# Designing a minibinder against a divalent cation tolerance protein

The target is the divalent cation tolerance protein from Halobacteria: MGRSTRSPNPKSKQTQLRRQVIATCHERCAGLFAVSAVSDSVPTVYITVPPADADVIAETLVDERLAACVNRLSTTSTYRWEGEIHHDDEIVLLAKTTDSAYDALVDRVESLHPHDVPCIERFDEADVLESFATWRAETVD

The starting binder is: GREELRRLLDQLARLWEAGADPTKRALAEYRYGLFVYARGEKASEKQRERAEKALRKAIEQAEERLREQQ

This is the structural model for those sequences.
Amino acid sequence: MGRSTRSPNPKSKQTQLRRQVIATCHERCAGLFAVSAVSDSVPTVYITVPPADADVIAETLVDERLAACVNRLSTTSTYRWEGEIHHDDEIVLLAKTTDSAYDALVDRVESLHPHDVPCIERFDEADVLESFATWRAETVD
Amino acid sequence: GREELRRLLDQLARLWEAGADPTKRALAEYRYGLFVYARGEKASEKQRERAEKALRKAIEQAEERLREQQ
Repeated sequence: MGRSTRSPNPKSKQTQLRRQVIATCHERCAGLFAVSAVSDSVPTVYITVPPADADVIAETLVDERLAACVNRLSTTSTYRWEGEIHHDDEIVLLAKTTDSAYDALVDRVESLHPHDVPCIERFDEADVLESFATWRAETVD
Repeated sequence: GREELRRLLDQLARLWEAGADPTKRALAEYRYGLFVYARGEKASEKQRERAEKALRKAIEQAEERLREQQ
């Protein structure tokens, strides 16, 4: 995943070097604005799926670059549906994505999901290790 | 149902064999269609309808590509 091996883009410093011309009068100000423009949020999308659908959905999201990676957790769900209490085994998918890919990710999950009203919830992360956020952004279209 | 989905999968594969090279999206929809087909009666009606619709669109696009090669 994003923290396991080499960064895919060691060239981020070259981008900063090209900005040197624009901010040459006082370099410290240009650097601060460039860093703040990278990304406003890095959503993790919480999705529950029946176990049989977990592979196809998770693999599709990664293959189509809608999520950089997807964690899977086994769980049990209890819920009311059509007047009755149900208990099911499910898989939680935690899809690591970006603001720009979020809408497409949701549309894709909804289209693949067996349920008419799938559980798809967005969590905006309060903080993320910078190198992981960078890897995620470079991995997602 | 299931017989229609198989028919669409076979038709798309034949168009690709005839020279309508698949796009990445068409391959993804074919793979999904195979998954839904393998599920049989365990697949939801929503999944079946979505797979059939996507396969019909992929077939139409493949047919257009073959016509353009003429």

Every structure and effect described here is computed by structure prediction, and none rests on a binding measurement.

## The binder's helix 3 and position 35

Design 1. The binder's Ala54, in helix 3, makes no steady contact with the target. What does tryptophan in place of Ala54 do?

Prediction: A loss relative to the starting design, which remains the running best. The binder has no reliable placement on the target, perhaps because the large ring is hard to fit without disturbing its neighbours.

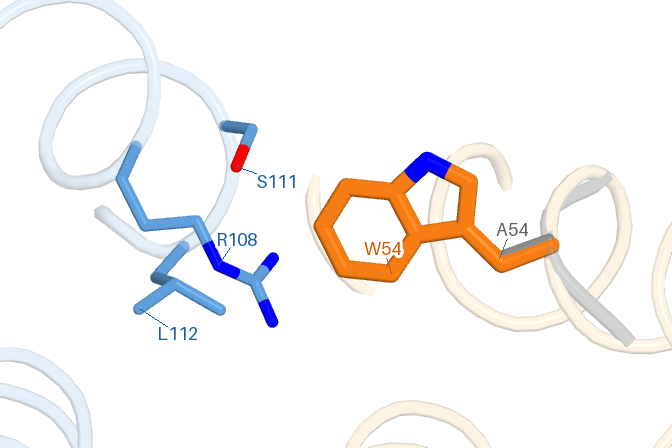
Tryptophan (orange) in place of Ala54 (gray), overlaid on the earlier pose, with the target's Arg108, Ser111 and Leu112 (blue). The close-ups each come from a single predicted structure, whose polar contacts are dashed; the text follows the consensus of the predictions, so the two can differ.

Design 2. In helix 2, Phe35 rests against the target's Asp53 and Val56. How does histidine in place of Phe35 fare?

Prediction: A gain, making this the running best. His35 keeps both contacts and adds a hydrogen bond to Asp53, so a polar ring probably suits this partly charged patch better. The binder's Arg39 now meets the target's Ala52 and its Arg50 hydrogen-bonds to the target's Ser111, while its Gln47 loses a backbone hydrogen bond to the target's Leu112.

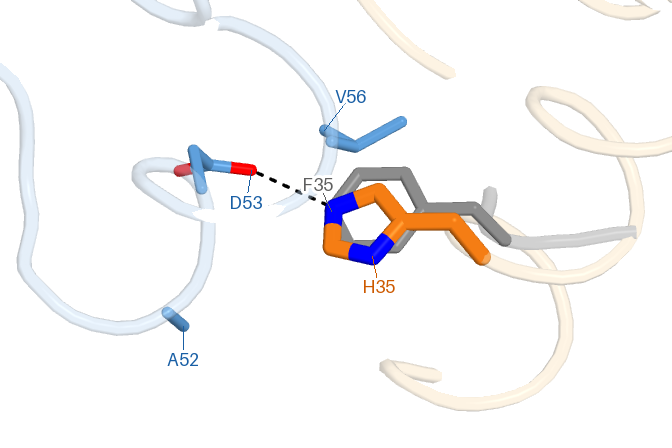
Histidine in place of Phe35, with the target's Ala52, Asp53 and Val56.

Design 3. Lys46, in helix 3, hydrogen-bonds to the backbone of the target's Glu110, His113 and His115, and lies against His115. What follows from histidine in place of Lys46?

Prediction: The effect is strongly negative, with no dependable pose. Lysine's amino group can serve several backbone carbonyls where a target helix runs into a loop, which a shorter, mostly neutral ring probably cannot.

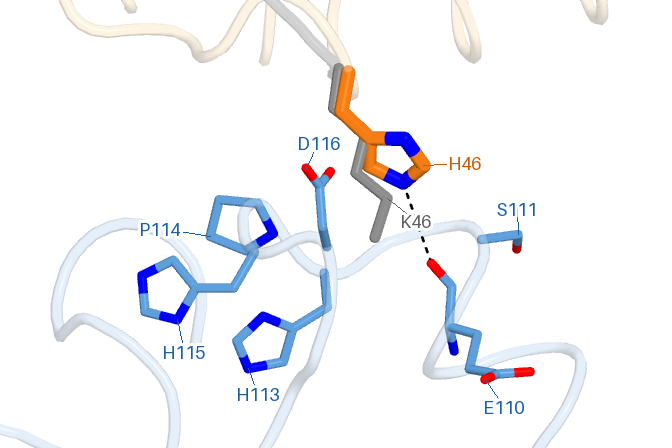
Histidine in place of Lys46, with the target's Glu110, His113 and His115.

Design 4. His35 hydrogen-bonds to the target's Asp53 and packs against both it and Val56. What about valine in place of His35?

Prediction: A large loss, and the binder's position becomes uncertain. Valine probably lacks the reach and flat surface that phenylalanine and histidine share, and its side chain cannot hydrogen-bond.

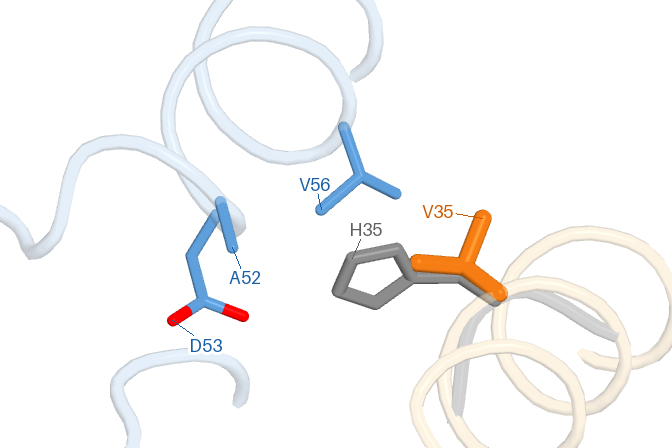
Valine in place of His35, overlaid on the earlier pose, with the target's Asp53 and Val56.

Design 5. Lys46 binds the target's backbone at Glu110, His113 and His115. What is the effect of alanine in place of Lys46?

Prediction: Strongly negative, without a trustworthy pose. Since a small side chain also fails, the trouble with histidine is probably the missing amino group more than crowding.

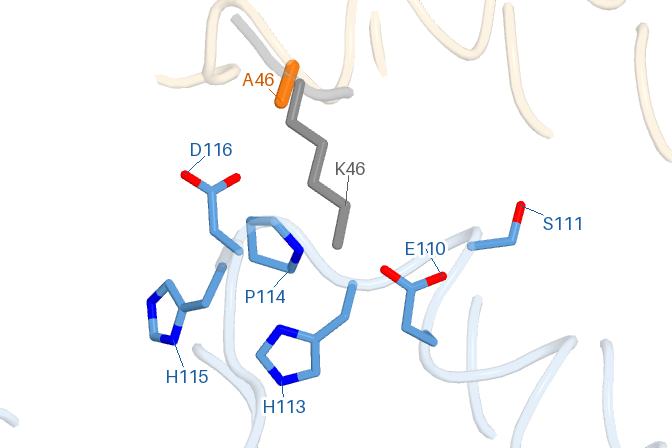
Alanine in place of Lys46, overlaid on the earlier pose, with the target's Glu110, His113 and His115.

Design 6. One turn beyond Lys46 and its backbone hydrogen bonds, Arg50 hydrogen-bonds to the target's Ser111 and lies near the target's like-charged Arg108. What happens with serine in place of Lys46 and leucine in place of Arg50?

Prediction: The pair brings a large loss and no settled pose. Removing Lys46 could account for that, so leucine's own effect is unknown.

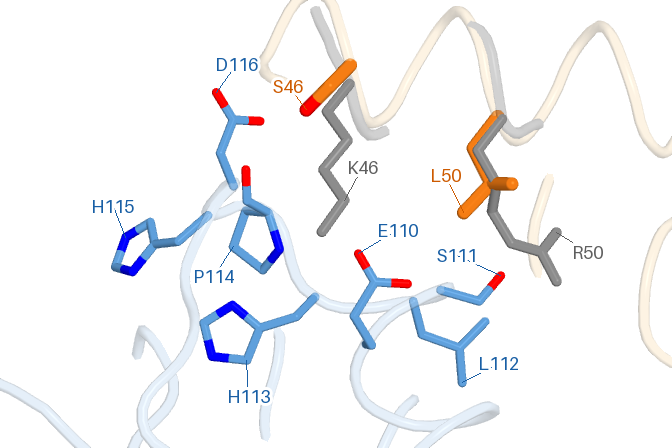
Serine in place of Lys46 and leucine in place of Arg50, overlaid on the earlier pose, with the target's Glu110 through Asp116.

## Along and around the binder's helix 2

Design 7. Ala28, in helix 2, only grazes the target's Glu64 and Arg108. How does isoleucine in place of Ala28 compare?

Prediction: The effect is positive, and this design, which retains His35, becomes the running best. Ile28 packs against the target's Asp63 and Glu64, probably filling space that alanine leaves empty; even acidic side chains offer carbon to pack against. The binder's Lys24 now touches Asp63 and its Arg25 forms a salt bridge with Glu64, though its Arg50 loses a hydrogen bond to the backbone of the target's Ser111.

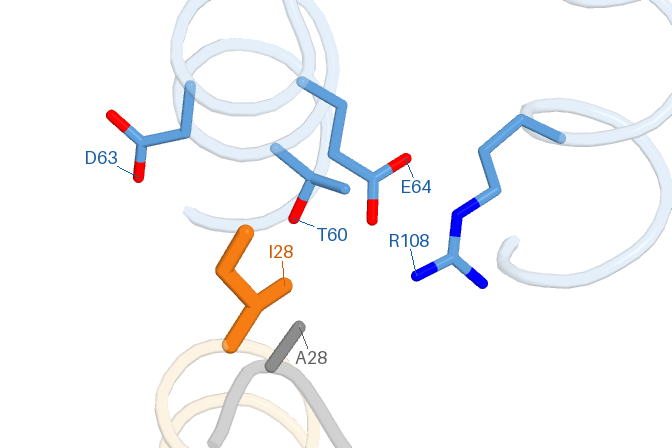
Isoleucine in place of Ala28, with the target's Thr60, Asp63, Glu64 and Arg108.

Design 8. Over in helix 3, Ala54 still has no steady partner. With His35 and Ile28 present, what does tryptophan in place of Ala54 do?

Prediction: A large loss, with the pose again unresolved. The gains in helix 2 apparently do nothing to accommodate the ring.

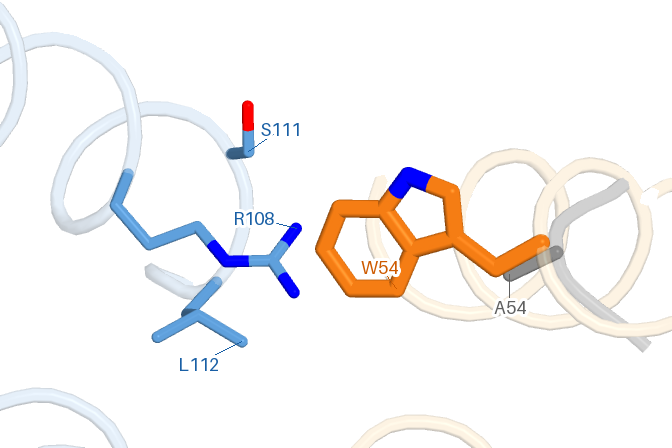
Tryptophan in place of Ala54, with the target's Arg108, Ser111 and Leu112.

Design 9. Arg25 pairs with the target's Glu64 and sits near its Arg108, while Lys46 holds the target's backbone at Glu110, His113 and His115. What comes of lysine in place of Arg25 and isoleucine in place of Lys46?

Prediction: Together they are strongly negative, leaving no credible pose. The mutations are not separated, but the earlier results make the removal of Lys46 the likelier cause.

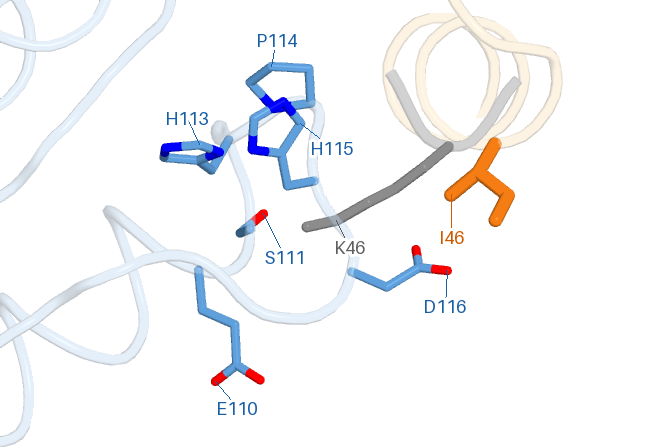
Isoleucine in place of Lys46, overlaid on the earlier pose, with the target's Glu110, His113 and His115.

Design 10. Glu29 forms a salt bridge with the target's Arg108, while lying close to the target's like-charged Glu64. How does histidine in place of Glu29 fare?

Prediction: The loss is large, and the binder cannot be placed reliably. The salt bridge probably matters more than any repulsion from Glu64.

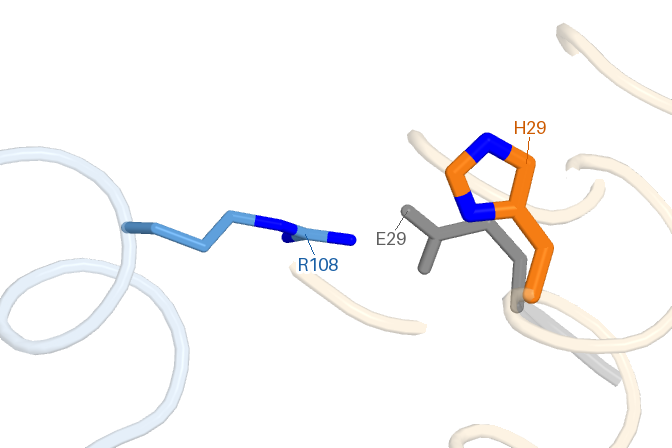
Histidine in place of Glu29, with the target's Arg108.

Design 11. Farther along helix 2, Arg39 lies against the target's Ala52. What about lysine in place of Arg39?

Prediction: Essentially no change, so Arg39 stays. Lys39 trades the Ala52 contact for a salt bridge with the target's Asp53, and the two appear to be worth about the same.

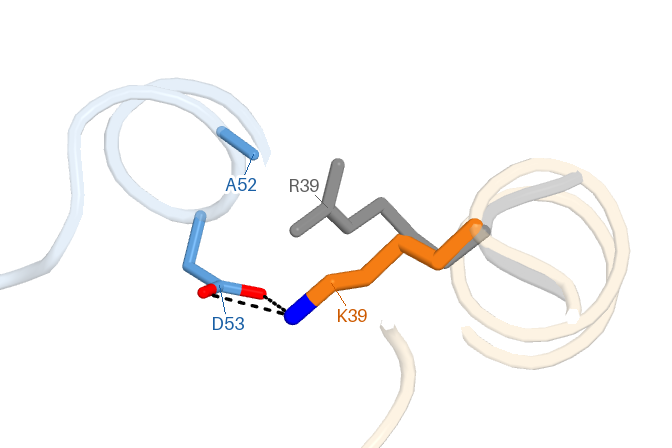
Lysine in place of Arg39, with the target's Ala52 and Asp53.

Design 12. Glu29 pairs with the target's Arg108 near its Glu64. What is the effect of glutamine in place of Glu29?

Prediction: Strongly negative, with no convincing pose. Glutamine keeps nearly the same shape, so this result, like histidine's, suggests that the negative charge is what counts.

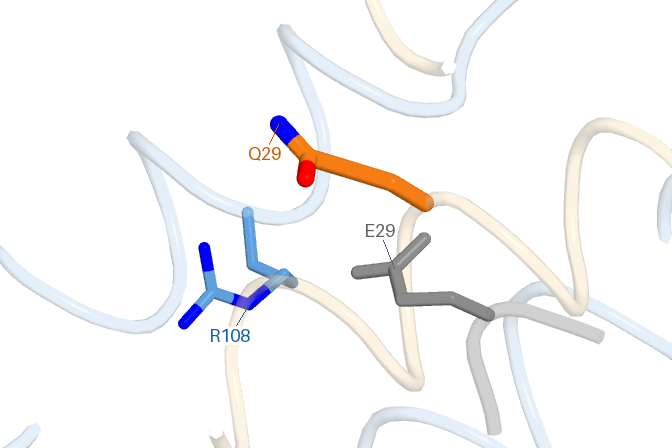
Glutamine in place of Glu29, with the target's Arg108.

Design 13. Arg31, in helix 2, makes salt bridges with the target's Glu59 and Asp63. What does leucine in place of Arg31 do?

Prediction: A large loss, and the pose is uncertain. A nonpolar side chain presumably leaves both acids without their partner.

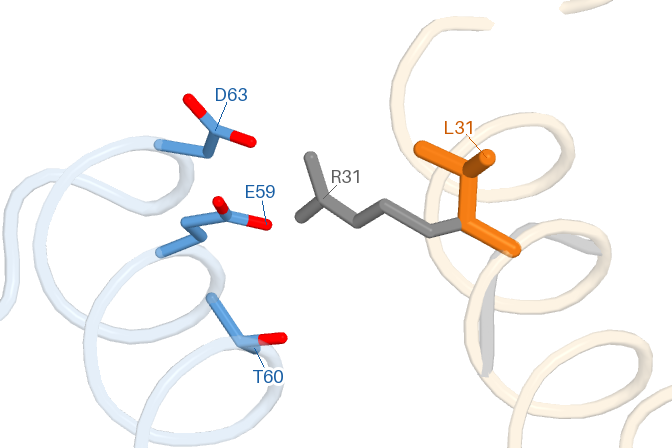
Leucine in place of Arg31, overlaid on the earlier pose, with the target's Glu59, Thr60 and Asp63.

Design 14. Arg25 sits between the attraction of the target's Glu64 and the like charge of its Arg108. How does glutamine in place of Arg25 compare?

Prediction: The effect is about neutral, and the running best keeps Arg25. Gln25 hydrogen-bonds to Glu64, and relief from repulsion may offset the missing salt bridge.

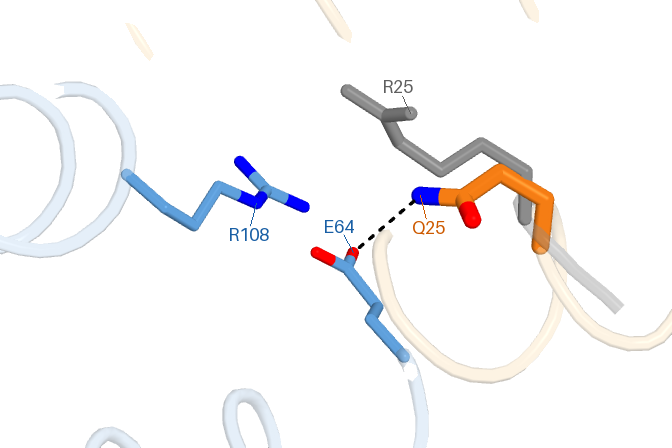
Glutamine in place of Arg25, with the target's Glu64 and Arg108.

Design 15. Arg31 bridges the target's Glu59 and Asp63. What follows from tyrosine in place of Arg31?

Prediction: The effect is strongly negative, and no reliable pose emerges. Tyrosine is long and can donate a hydrogen bond, yet fares like leucine, which points to a need for positive charge.

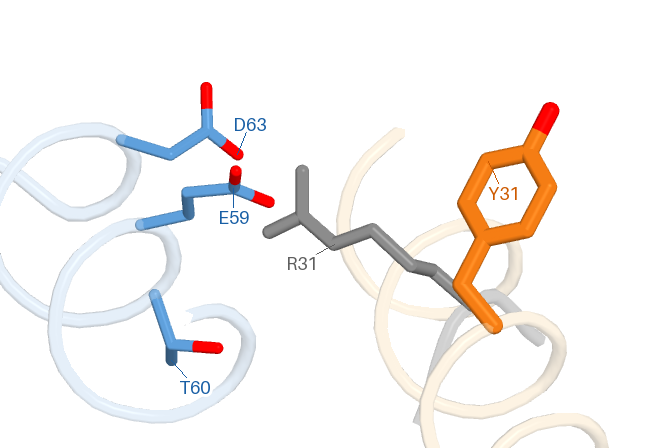
Tyrosine in place of Arg31, with the target's Glu59, Thr60 and Asp63.

## The face opposite the target's Ser111 and Leu112, and beyond

Design 16. Arg25 pairs with the target's Glu64, while Arg50 hydrogen-bonds to the target's Ser111 and touches its Leu112. Both arginines lie near the target's Arg108. What happens with glutamine in place of Arg25 and asparagine in place of Arg50?

Prediction: A large gain, and both mutations join His35 and Ile28 in the running best. Gln25 hydrogen-bonds to Glu64, Asn50 hydrogen-bonds to the backbone of Ser111, and the binder's Gln47 now packs against the target's His113. Since Gln25 alone changes little, the gain probably comes from Asn50, alone or in concert with it. The short, neutral amide may help by keeping a polar contact without repelling Arg108.

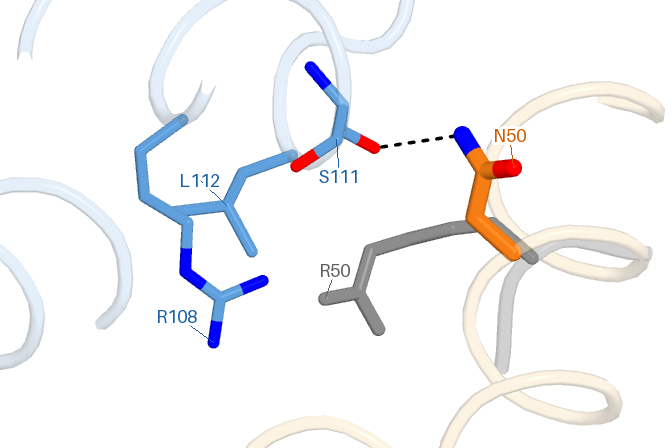
Asparagine in place of Arg50, with the target's Arg108, Ser111 and Leu112.

Design 17. Gln47, in helix 3, hydrogen-bonds to the target's Asp53 and Leu112 backbone and packs against its His113 and Pro114; the binder's Ala54 has no steady contact. What comes of threonine in place of Gln47 and tryptophan in place of Ala54?

Prediction: A large loss, with the binder shifting on the target. Thr47 only brushes the target's Ser111 and Leu112, while Trp54 lies against Ser111. The binder's Ile28 loses contact with the target's Glu64, and its Ser44 loses a hydrogen bond to the backbone of the target's Pro114. Threonine's short reach and tryptophan's bulk may both contribute.

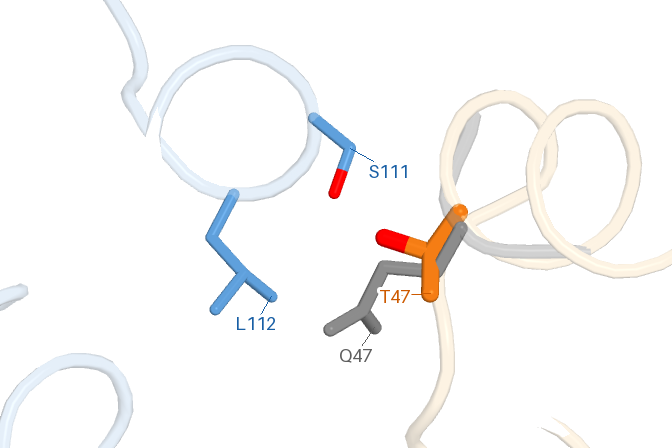
Threonine in place of Gln47, with the old binder overlaid on the new pose, beside the target's Ser111 and Leu112.

Design 18. Asp10, in helix 1, has no lasting contact with the target. What does glutamate in place of Asp10 do?

Prediction: No appreciable change, so Asp10 stays. Glu10 likewise finds no partner, as expected of a conservative mutation away from the interface.

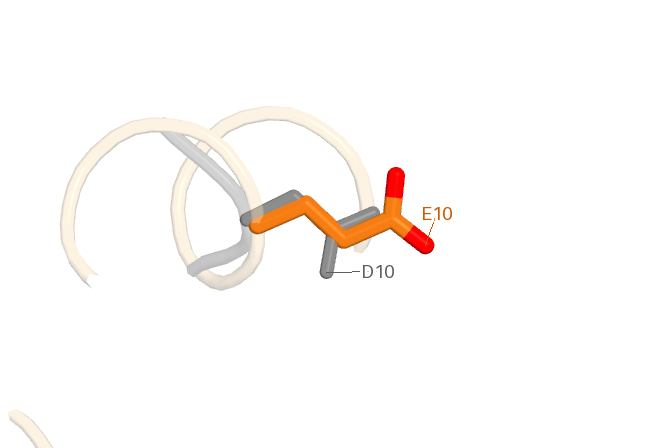
Glutamate in place of Asp10, with no target residue near enough to be drawn.

Design 19. Gln47 links the target's Asp53 with its Leu112, His113 and Pro114. How does arginine in place of Gln47 fare?

Prediction: The effect is strongly negative, and the binder has no dependable placement. Although arginine could in principle pair with Asp53, this site probably needs an amide of glutamine's length.

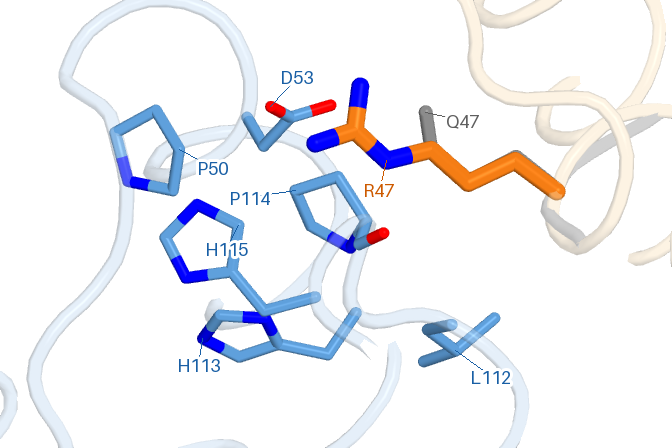
Arginine in place of Gln47, overlaid on the earlier pose, with the target's Asp53, Leu112, His113 and Pro114.

## The whole interface

Design 16 is the best overall, a large predicted gain over the start with a confidently modelled interface. It carries Gln25, Ile28, His35 and Asn50.

Its sequence is: GREELRRLLDQLARLWEAGADPTKQALIEYRYGLHVYARGEKASEKQRENAEKALRKAIEQAEERLREQQ

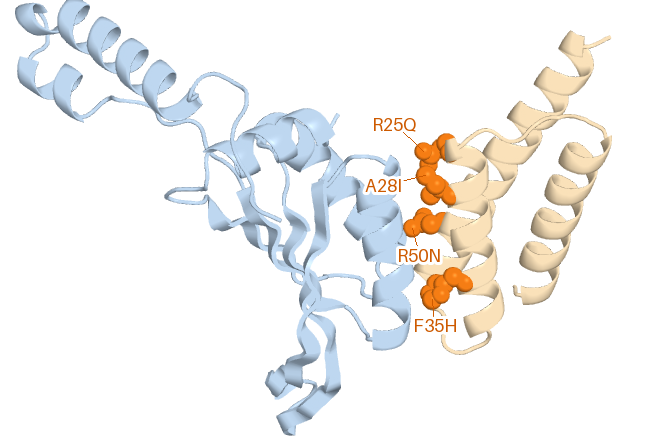
The final complex, with the target in pale blue, the binder in pale orange and the side chains that differ from the start as orange spheres.

On the binder's helix 2, the predictions favor an acid at 29 facing the target's Arg108 and arginine at 31 facing its Glu59 and Asp63. They favor isoleucine over alanine at 28, against the target's Asp63 and Glu64, and a hydrogen-bonding ring at 35, against its Asp53 and Val56. Position 39 accepts arginine or lysine. The binder's Tyr32, on the target's Val56 and Leu112, and its Ser44, on the target's Pro114, also hold contacts but are untested.

On helix 3, the predictions favor lysine at 46 for the target's backbone at Glu110, His113 and His115, and glutamine at 47 between the target's Asp53 and Leu112. They also favor a short, neutral amide at 50 beside the target's Ser111, tested together with glutamine at 25, which leaves neither position with a positive charge near the target's Arg108.

The predictions argue against removing the charge at 29, 31 or 46, shrinking 35 to valine, lengthening 47 to arginine, or putting tryptophan at 54.